User: How does the starting minibinder sit on its target, a ribosomal protein/NADH dehydrogenase domain-containing protein from Umbelopsis?

Target: MSTQKILSRLQSGLGAAKLSPNITKISVSLATKGKNECAGARHFIKEDLPGVQYNNPAVEYEIIKSPEAAVKPVLTVSFADQSTKTIDLARQQSSSICKQLLEIAA

Starting binder: SDVEKEFEKALDEFVNNVGFDDDDEDLEDIIRFVKFIIEFEKYKNDKKKRKEILKEFKEFVEEVKKKKKAKNN

Backbone model:
Amino acid sequence: MSTQKILSRLQSGLGAAKLSPNITKISVSLATKGKNECAGARHFIKEDLPGVQYNNPAVEYEIIKSPEAAVKPVLTVSFADQSTKTIDLARQQSSSICKQLLEIAA
Amino acid sequence: SDVEKEFEKALDEFVNNVGFDDDDEDLEDIIRFVKFIIEFEKYKNDKKKRKEILKEFKEFVEEVKKKKKAKNN
Repeated sequence: MSTQKILSRLQSGLGAAKLSPNITKISVSLATKGKNECAGARHFIKEDLPGVQYNNPAVEYEIIKSPEAAVKPVLTVSFADQSTKTIDLARQQSSSICKQLLEIAA
Repeated sequence: SDVEKEFEKALDEFVNNVGFDDDDEDLEDIIRFVKFIIEFEKYKNDKKKRKEILKEFKEFVEEVKKKKKAKNN
């Protein structure tokens, strides 16, 4: 993947959007071992999440990799009132994950 | 300018060494990588701060290269 392709995604990719100012943290947890269930989550972190981060730099970003194979991939959005919302990432494409994030973070 | 050219070179080194196609510990490094880009753009009018960011970014890239080399051994 080229440097120019990565920079272009930060500015104009699927994740290049402003989130609600009430969001404080985005956390992704997934298994360390590369199960097919987590493939979409890995692609999301590499391809779409950078654009979200670039356009929402005040939000905290965290990746939690678990050595336990049974860990299900989950995206957690934290809000200023300390509430959270979660998205099950298993067997989803990265674009679907990004769309769901943008919907709950609007 | 020379600082911008050096930052671009460090960007290329990171991209070539982080292994965007690999699945190991690189994921957290991607978050750190984006932070450096954000900070460098934030201080586009502060040459001293840009040099400090570039120094820190180069150290980060060397850290990534060491992790990659250790895995290949």

Reply: All structures and binding outcomes here are computational estimates, not measurements. The binder's first helix rests on target Thr3 and Ile6, and the following loop hydrogen-bonds to target Arg42 and Lys46. Its second helix lays hydrophobic side chains across target Ile45, Pro50, Tyr54, Tyr61 and Ile63. Each step is compared with the reference, the best design so far. Residues not called the target's are the binder's.

User: What's the binding outcome of Ile30→Leu with Ile38→Pro?

Reply: A predicted reduction, so the start remains the reference. Both sit in the second helix. Leu30 still touches target Lys46, while Pro38 keeps target Tyr54 and Pro57 but loses Gln53. Proline lacks a backbone NH and may disturb the helix.

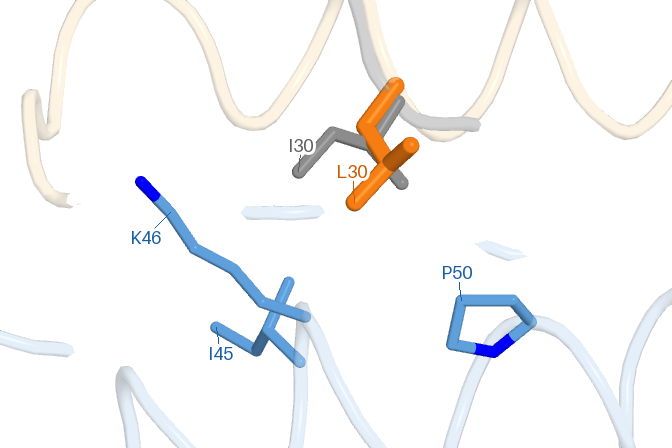
Ile30→Leu near target Ile45, Lys46 and Pro50, with the old side chain gray, the new orange and target residues blue. These views use one predicted model apiece and draw its polar contacts as dashes; some don't hold up in repeat predictions, and the text doesn't count them.

User: How would binding shift with Gly19→Lys, Asp22→Pro and Ile31→Leu?

Reply: It would likely weaken. In the loop, Lys19 only grazes target Lys46, and Pro22 replaces a backbone hydrogen bond to that lysine with packing. Second-helix Leu31 adds target Leu49, but Phe20, Leu27 and Glu28 lose contacts. No single mutation can be blamed.

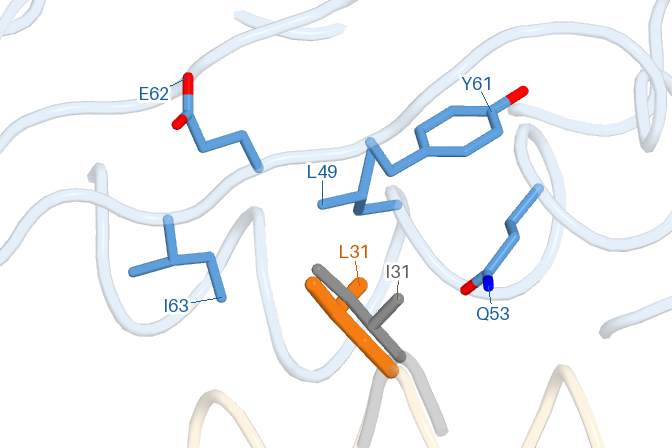
Ile31→Leu near target Leu49, Gln53, Tyr61 and Ile63.

User: Can I order Asp12→Glu with Lys66→Glu without worrying about losing binding?

Reply: Yes, binding is predicted to hold steady, and the reference stays. The longer Glu12, in the first helix, keeps its hydrogen bond to target Thr3 and also reaches that residue's backbone and target Ser2. Lost loop contacts may offset this. Third-helix position 66 stays off the interface.

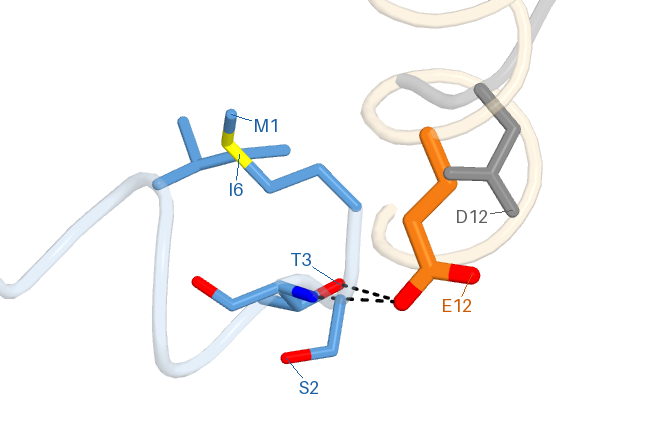
Asp12→Glu near target Ser2 and Thr3.

User: Classify Leu27→Arg, Lys35→Ile and Ile38→Met as affinity-enhancing, affinity-reducing or neutral.

Reply: Strongly affinity-reducing in the prediction. These second-helix mutations leave no reliable pose, so their contacts are unknown. Leu27 normally nestles against target Ile45, Lys46 and Ile63, where arginine plausibly brings unwelcome positive charge.

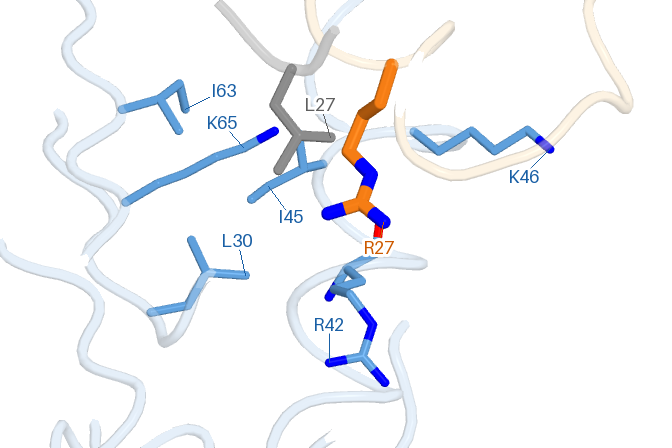
Leu27→Arg near target Arg42, Ile45, Lys46 and Ile63.

User: What comes of Glu28→Arg, Val34→Leu and Lys35→Arg?

Reply: A large predicted reduction. In the second helix, Arg28 gains a hydrogen bond to target Ile63's backbone and Arg35 hardly engages, while Leu34 trades target Tyr54 for Leu10. The binder shifts, and Asp12 loses its bond to target Thr3. Leucine may be too bulky here.

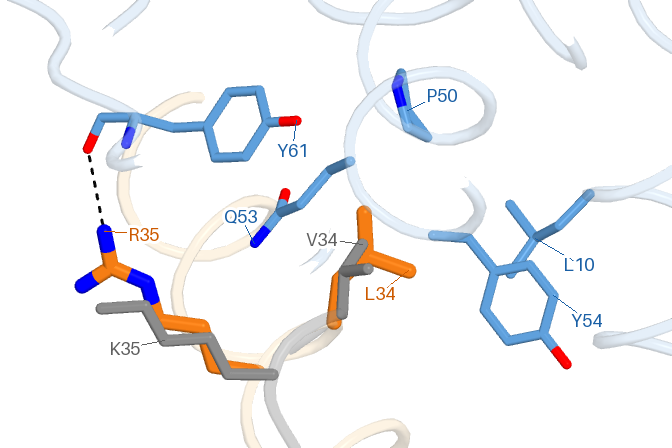
Val34→Leu and Lys35→Arg near target Leu10, Pro50, Gln53 and Tyr54.

User: How would binding respond to Val15→Thr, Val34→Leu and Glu41→Asp?

Reply: It would likely weaken sharply. First-helix Thr15, more polar than valine, leaves target Thr3 and Ile6. Leu34 again loses target Tyr54, and the shorter Asp41, further along the second helix, gives up its hydrogen bond to that tyrosine and touches target Leu7. This suggests Tyr54 is an important anchor.

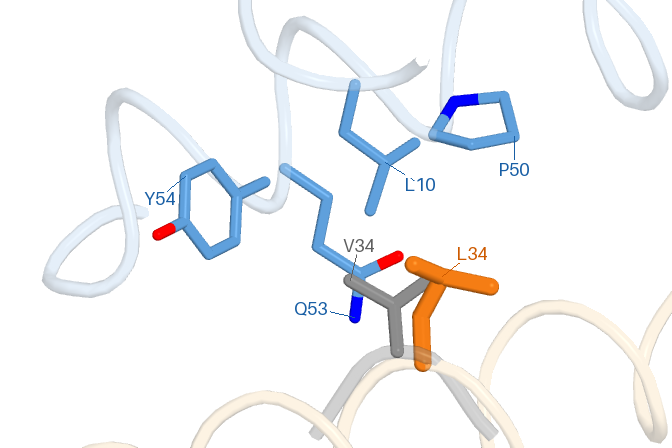
Val34→Leu near target Leu10, Pro50, Gln53 and Tyr54.

User: Can I order Leu11→Met with Asn73→Gln without losing binding?

Reply: Yes, binding is predicted to improve, and this becomes the reference. First-helix position 11 moves from target Thr3 to Leu7, a hydrophobic partner that suits flexible methionine. Phe20 gains target Met1, though Phe33 loses target Ile6. Terminal Gln73 makes no lasting contact, so Met11 is the likelier cause.

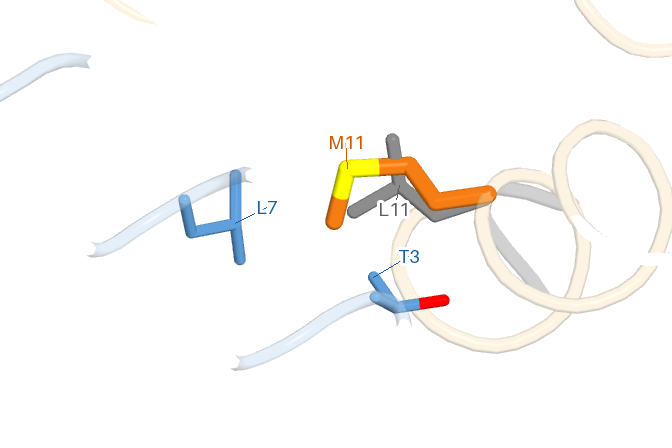
Leu11→Met near target Thr3 and Leu7.

User: How would you classify Glu25→Asp with Ile31→Leu?

Reply: Affinity-reducing, as modelled, so neither is kept. Glu25 in the loop forms salt bridges with target Arg42 and Lys46, whereas the shorter aspartate reaches only Lys46, a plausible cost. Leu31 again adds target Leu49, while Glu28 loses target Ile63.

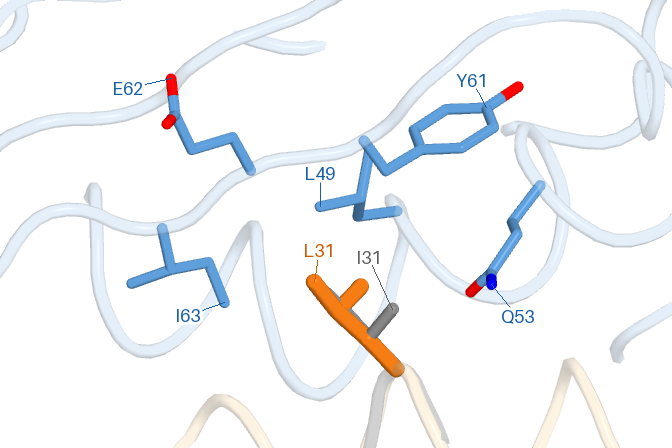
Ile31→Leu near target Leu49, Gln53, Tyr61 and Ile63.

User: What's the outcome of Glu6→Arg, Gly19→Lys and Lys35→Asn?

Reply: A predicted reduction. First-helix Arg6 stays clear of the target, Lys19 skims target Lys46, and Asn35 gains a hydrogen bond to target Gln53. The contacts explain little, though lysine may repel Lys46 or restrict a loop that glycine keeps flexible.

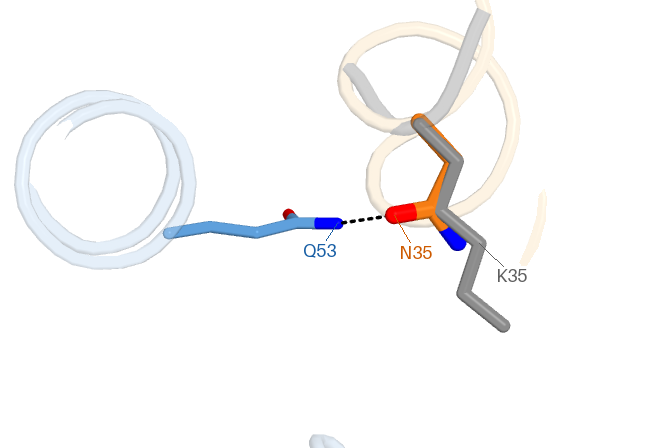
Lys35→Asn beside target Gln53.

User: How would binding shift with Asp12→Glu, Asp22→Pro and Leu27→Phe?

Reply: It would probably strengthen, and all three join the reference. Phe27 keeps leucine's partners, target Leu30, Ile45, Lys46 and Ile63, and extends to target Arg42 and Lys65, apparently filling the site better. Pro22 moves from the edge of target Lys46 onto Arg42 and His43. Glu12 again reaches target Ser2, and Asn16 bonds to target Met1's backbone. The credit cannot be divided.

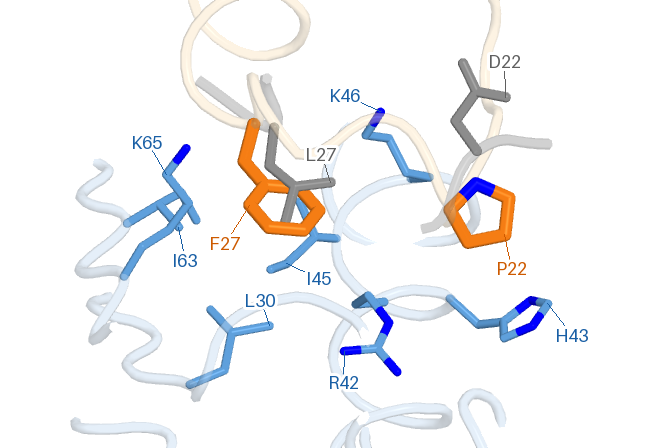
Leu27→Phe and Asp22→Pro near target Leu30, Arg42, His43, Ile45 and Ile63.

User: Is binding safe if I order Glu12→Lys, Asn16→Asp and Glu25→Pro?

Reply: No, it is predicted to drop steeply. Lys12 loses the hydrogen bonds to target Thr3, and first-helix Asp16 loses the one to target Met1, whose backbone carbonyl would need a donor. Pro25 keeps a backbone bond to target Lys65 but releases target Thr32 and Lys33.

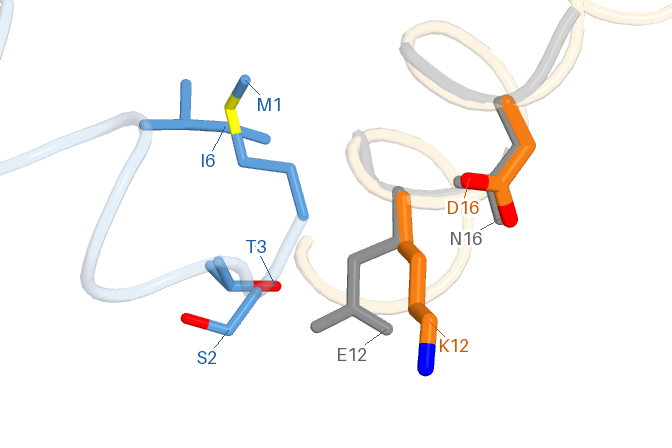
Glu12→Lys and Asn16→Asp near target Met1, Ser2 and Thr3.

User: Classify the variant with Glu8→Ala, Gly19→Gln and Phe27→Tyr.

Reply: Affinity-reducing, by prediction. First-helix Ala8 still meets target Thr3, and Gln19 has no stable contact. Tyr27 loses target Arg42 and Lys46, perhaps because its hydroxyl fits poorly. Asn16 and Phe20 also lose target Met1.

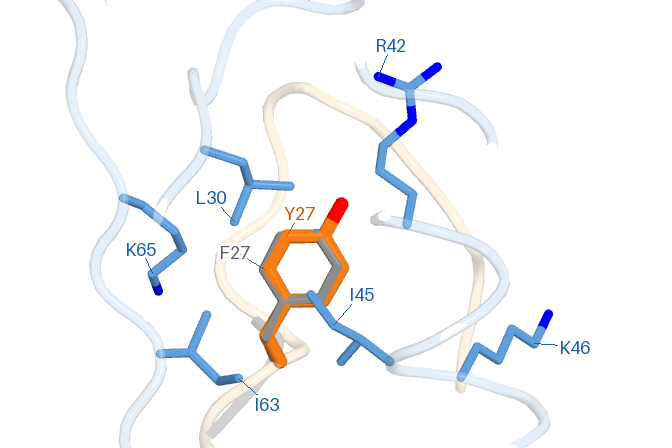
Phe27→Tyr near target Arg42, Ile45, Lys46 and Ile63.

User: What's the binding outcome of Ile31→Leu with Lys69→Ala?

Reply: No meaningful predicted shift, so the reference stands. Like isoleucine, Leu31 lies against target Tyr61 and Ile63 and keeps the backbone bond to target Gln53. Third-helix position 69 is off the interface. Leu31's earlier companions may therefore explain those losses.

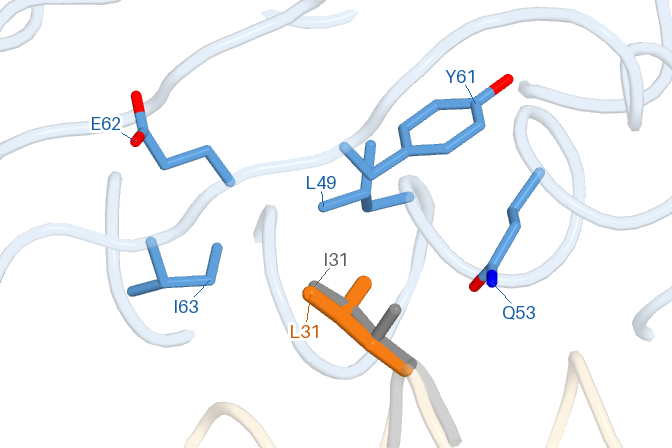
Ile31→Leu near target Gln53, Tyr61 and Ile63.

User: How would binding change with Phe20→Lys, Ile31→Leu and Lys48→Arg?

Reply: It would probably not shift, leaving the reference in place. Lys20 abandons phenylalanine's contacts with target Met1, Arg9 and Lys46, Leu31 loses target Tyr61, and third-helix Arg48 stays out of reach. The loop may compensate, as Asp21 forms a salt bridge with target Lys46.

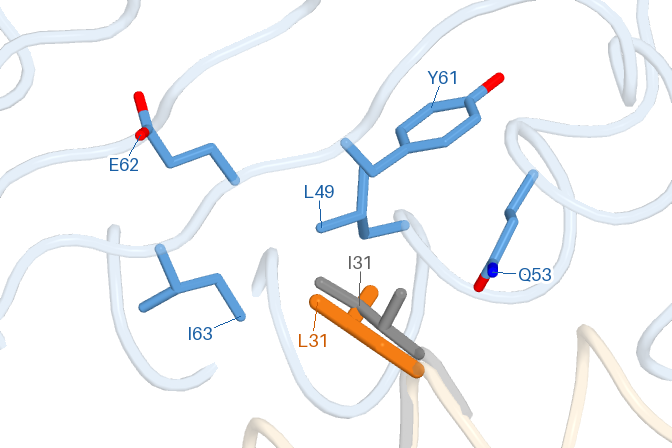
Ile31→Leu near target Gln53, Tyr61 and Ile63.

User: Can I order Glu25→Ile, Phe33→Met and Glu41→Val without losing binding?

Reply: No, a large drop is predicted. Ile25 loses target Thr32, Lys33 and the bond to Lys65, and second-helix Met33 leaves target Ile6. Val41 cannot offer target Tyr54 a side-chain hydrogen bond and touches target Leu7 instead. Removing acids beside so many basic target residues may add to the cost.

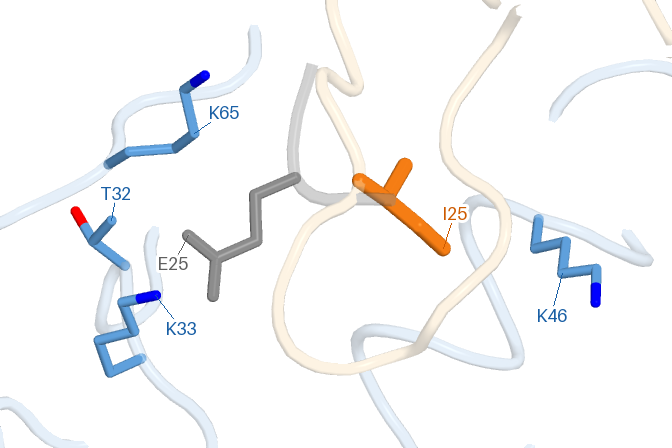
Glu25→Ile near target Thr32, Lys33 and Lys65.

User: How do Asn16→Ser, Asp22's replacement Pro22→Asn, and Lys35→Tyr classify together?

Reply: Affinity-reducing, as computed. The shorter Ser16 misses target Met1, and Tyr35 only brushes target Gln53, as lysine does. Asn22 gives up proline's snug fit against target Arg42 and His43, possibly loosening the loop.

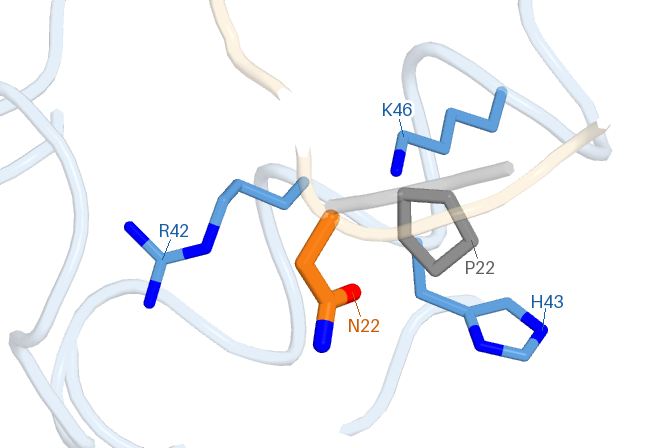
Pro22→Asn near target Arg42, His43 and Lys46.

User: What's the outcome of Ile31→Leu, Lys35→Asp and Ile38→Leu?

Reply: No meaningful predicted shift, and none is kept. Leu31 preserves its contacts, Asp35 gains a hydrogen bond to target Gln53, and Leu38 loses Gln53 while holding target Tyr54 and Pro57. These similar hydrophobic side chains appear tolerated.

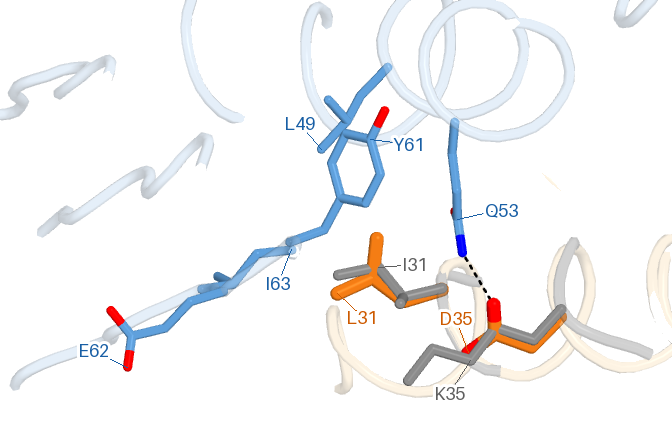
Ile31→Leu and Lys35→Asp near target Gln53, Tyr61 and Ile63.

User: Which design comes out best?

Reply: The one carrying Leu11→Met, Asp12→Glu, Asp22→Pro, Leu27→Phe and Asn73→Gln. It is predicted to bind far better than the start, with a confidently modelled interface.

Final binder: SDVEKEFEKAMEEFVNNVGFDPDDEDFEDIIRFVKFIIEFEKYKNDKKKRKEILKEFKEFVEEVKKKKKAKNQ

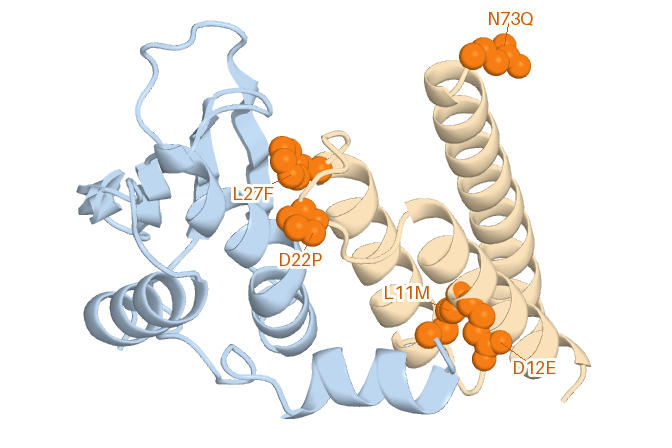
The final complex, with the target pale blue, the binder pale orange and side chains that differ from the start as orange spheres.

User: What does this target want from a binder?

Reply: The predictions favor a hydrophobic second helix: Phe27 among target Leu30, Ile45 and Ile63, isoleucine or leucine at 31 and 38, and compact Val34 against target Pro50 and Tyr54, with Glu41 long enough to bond to that tyrosine. On the first helix, they favor Met11 and Val15 against the target's opening helix, an acid at 12 for target Thr3, and Asn16 for target Met1's backbone. In the loop, they favor Gly19, Pro22 alongside Phe27, and Glu25 facing the basic patch.

Since mutations come in groups, the warnings are inferences. The predictions disfavor proline at 38, arginine or tyrosine at 27, leucine at 34, lysine at 12 or 19, and shortening or removing the acids at 25 and 41.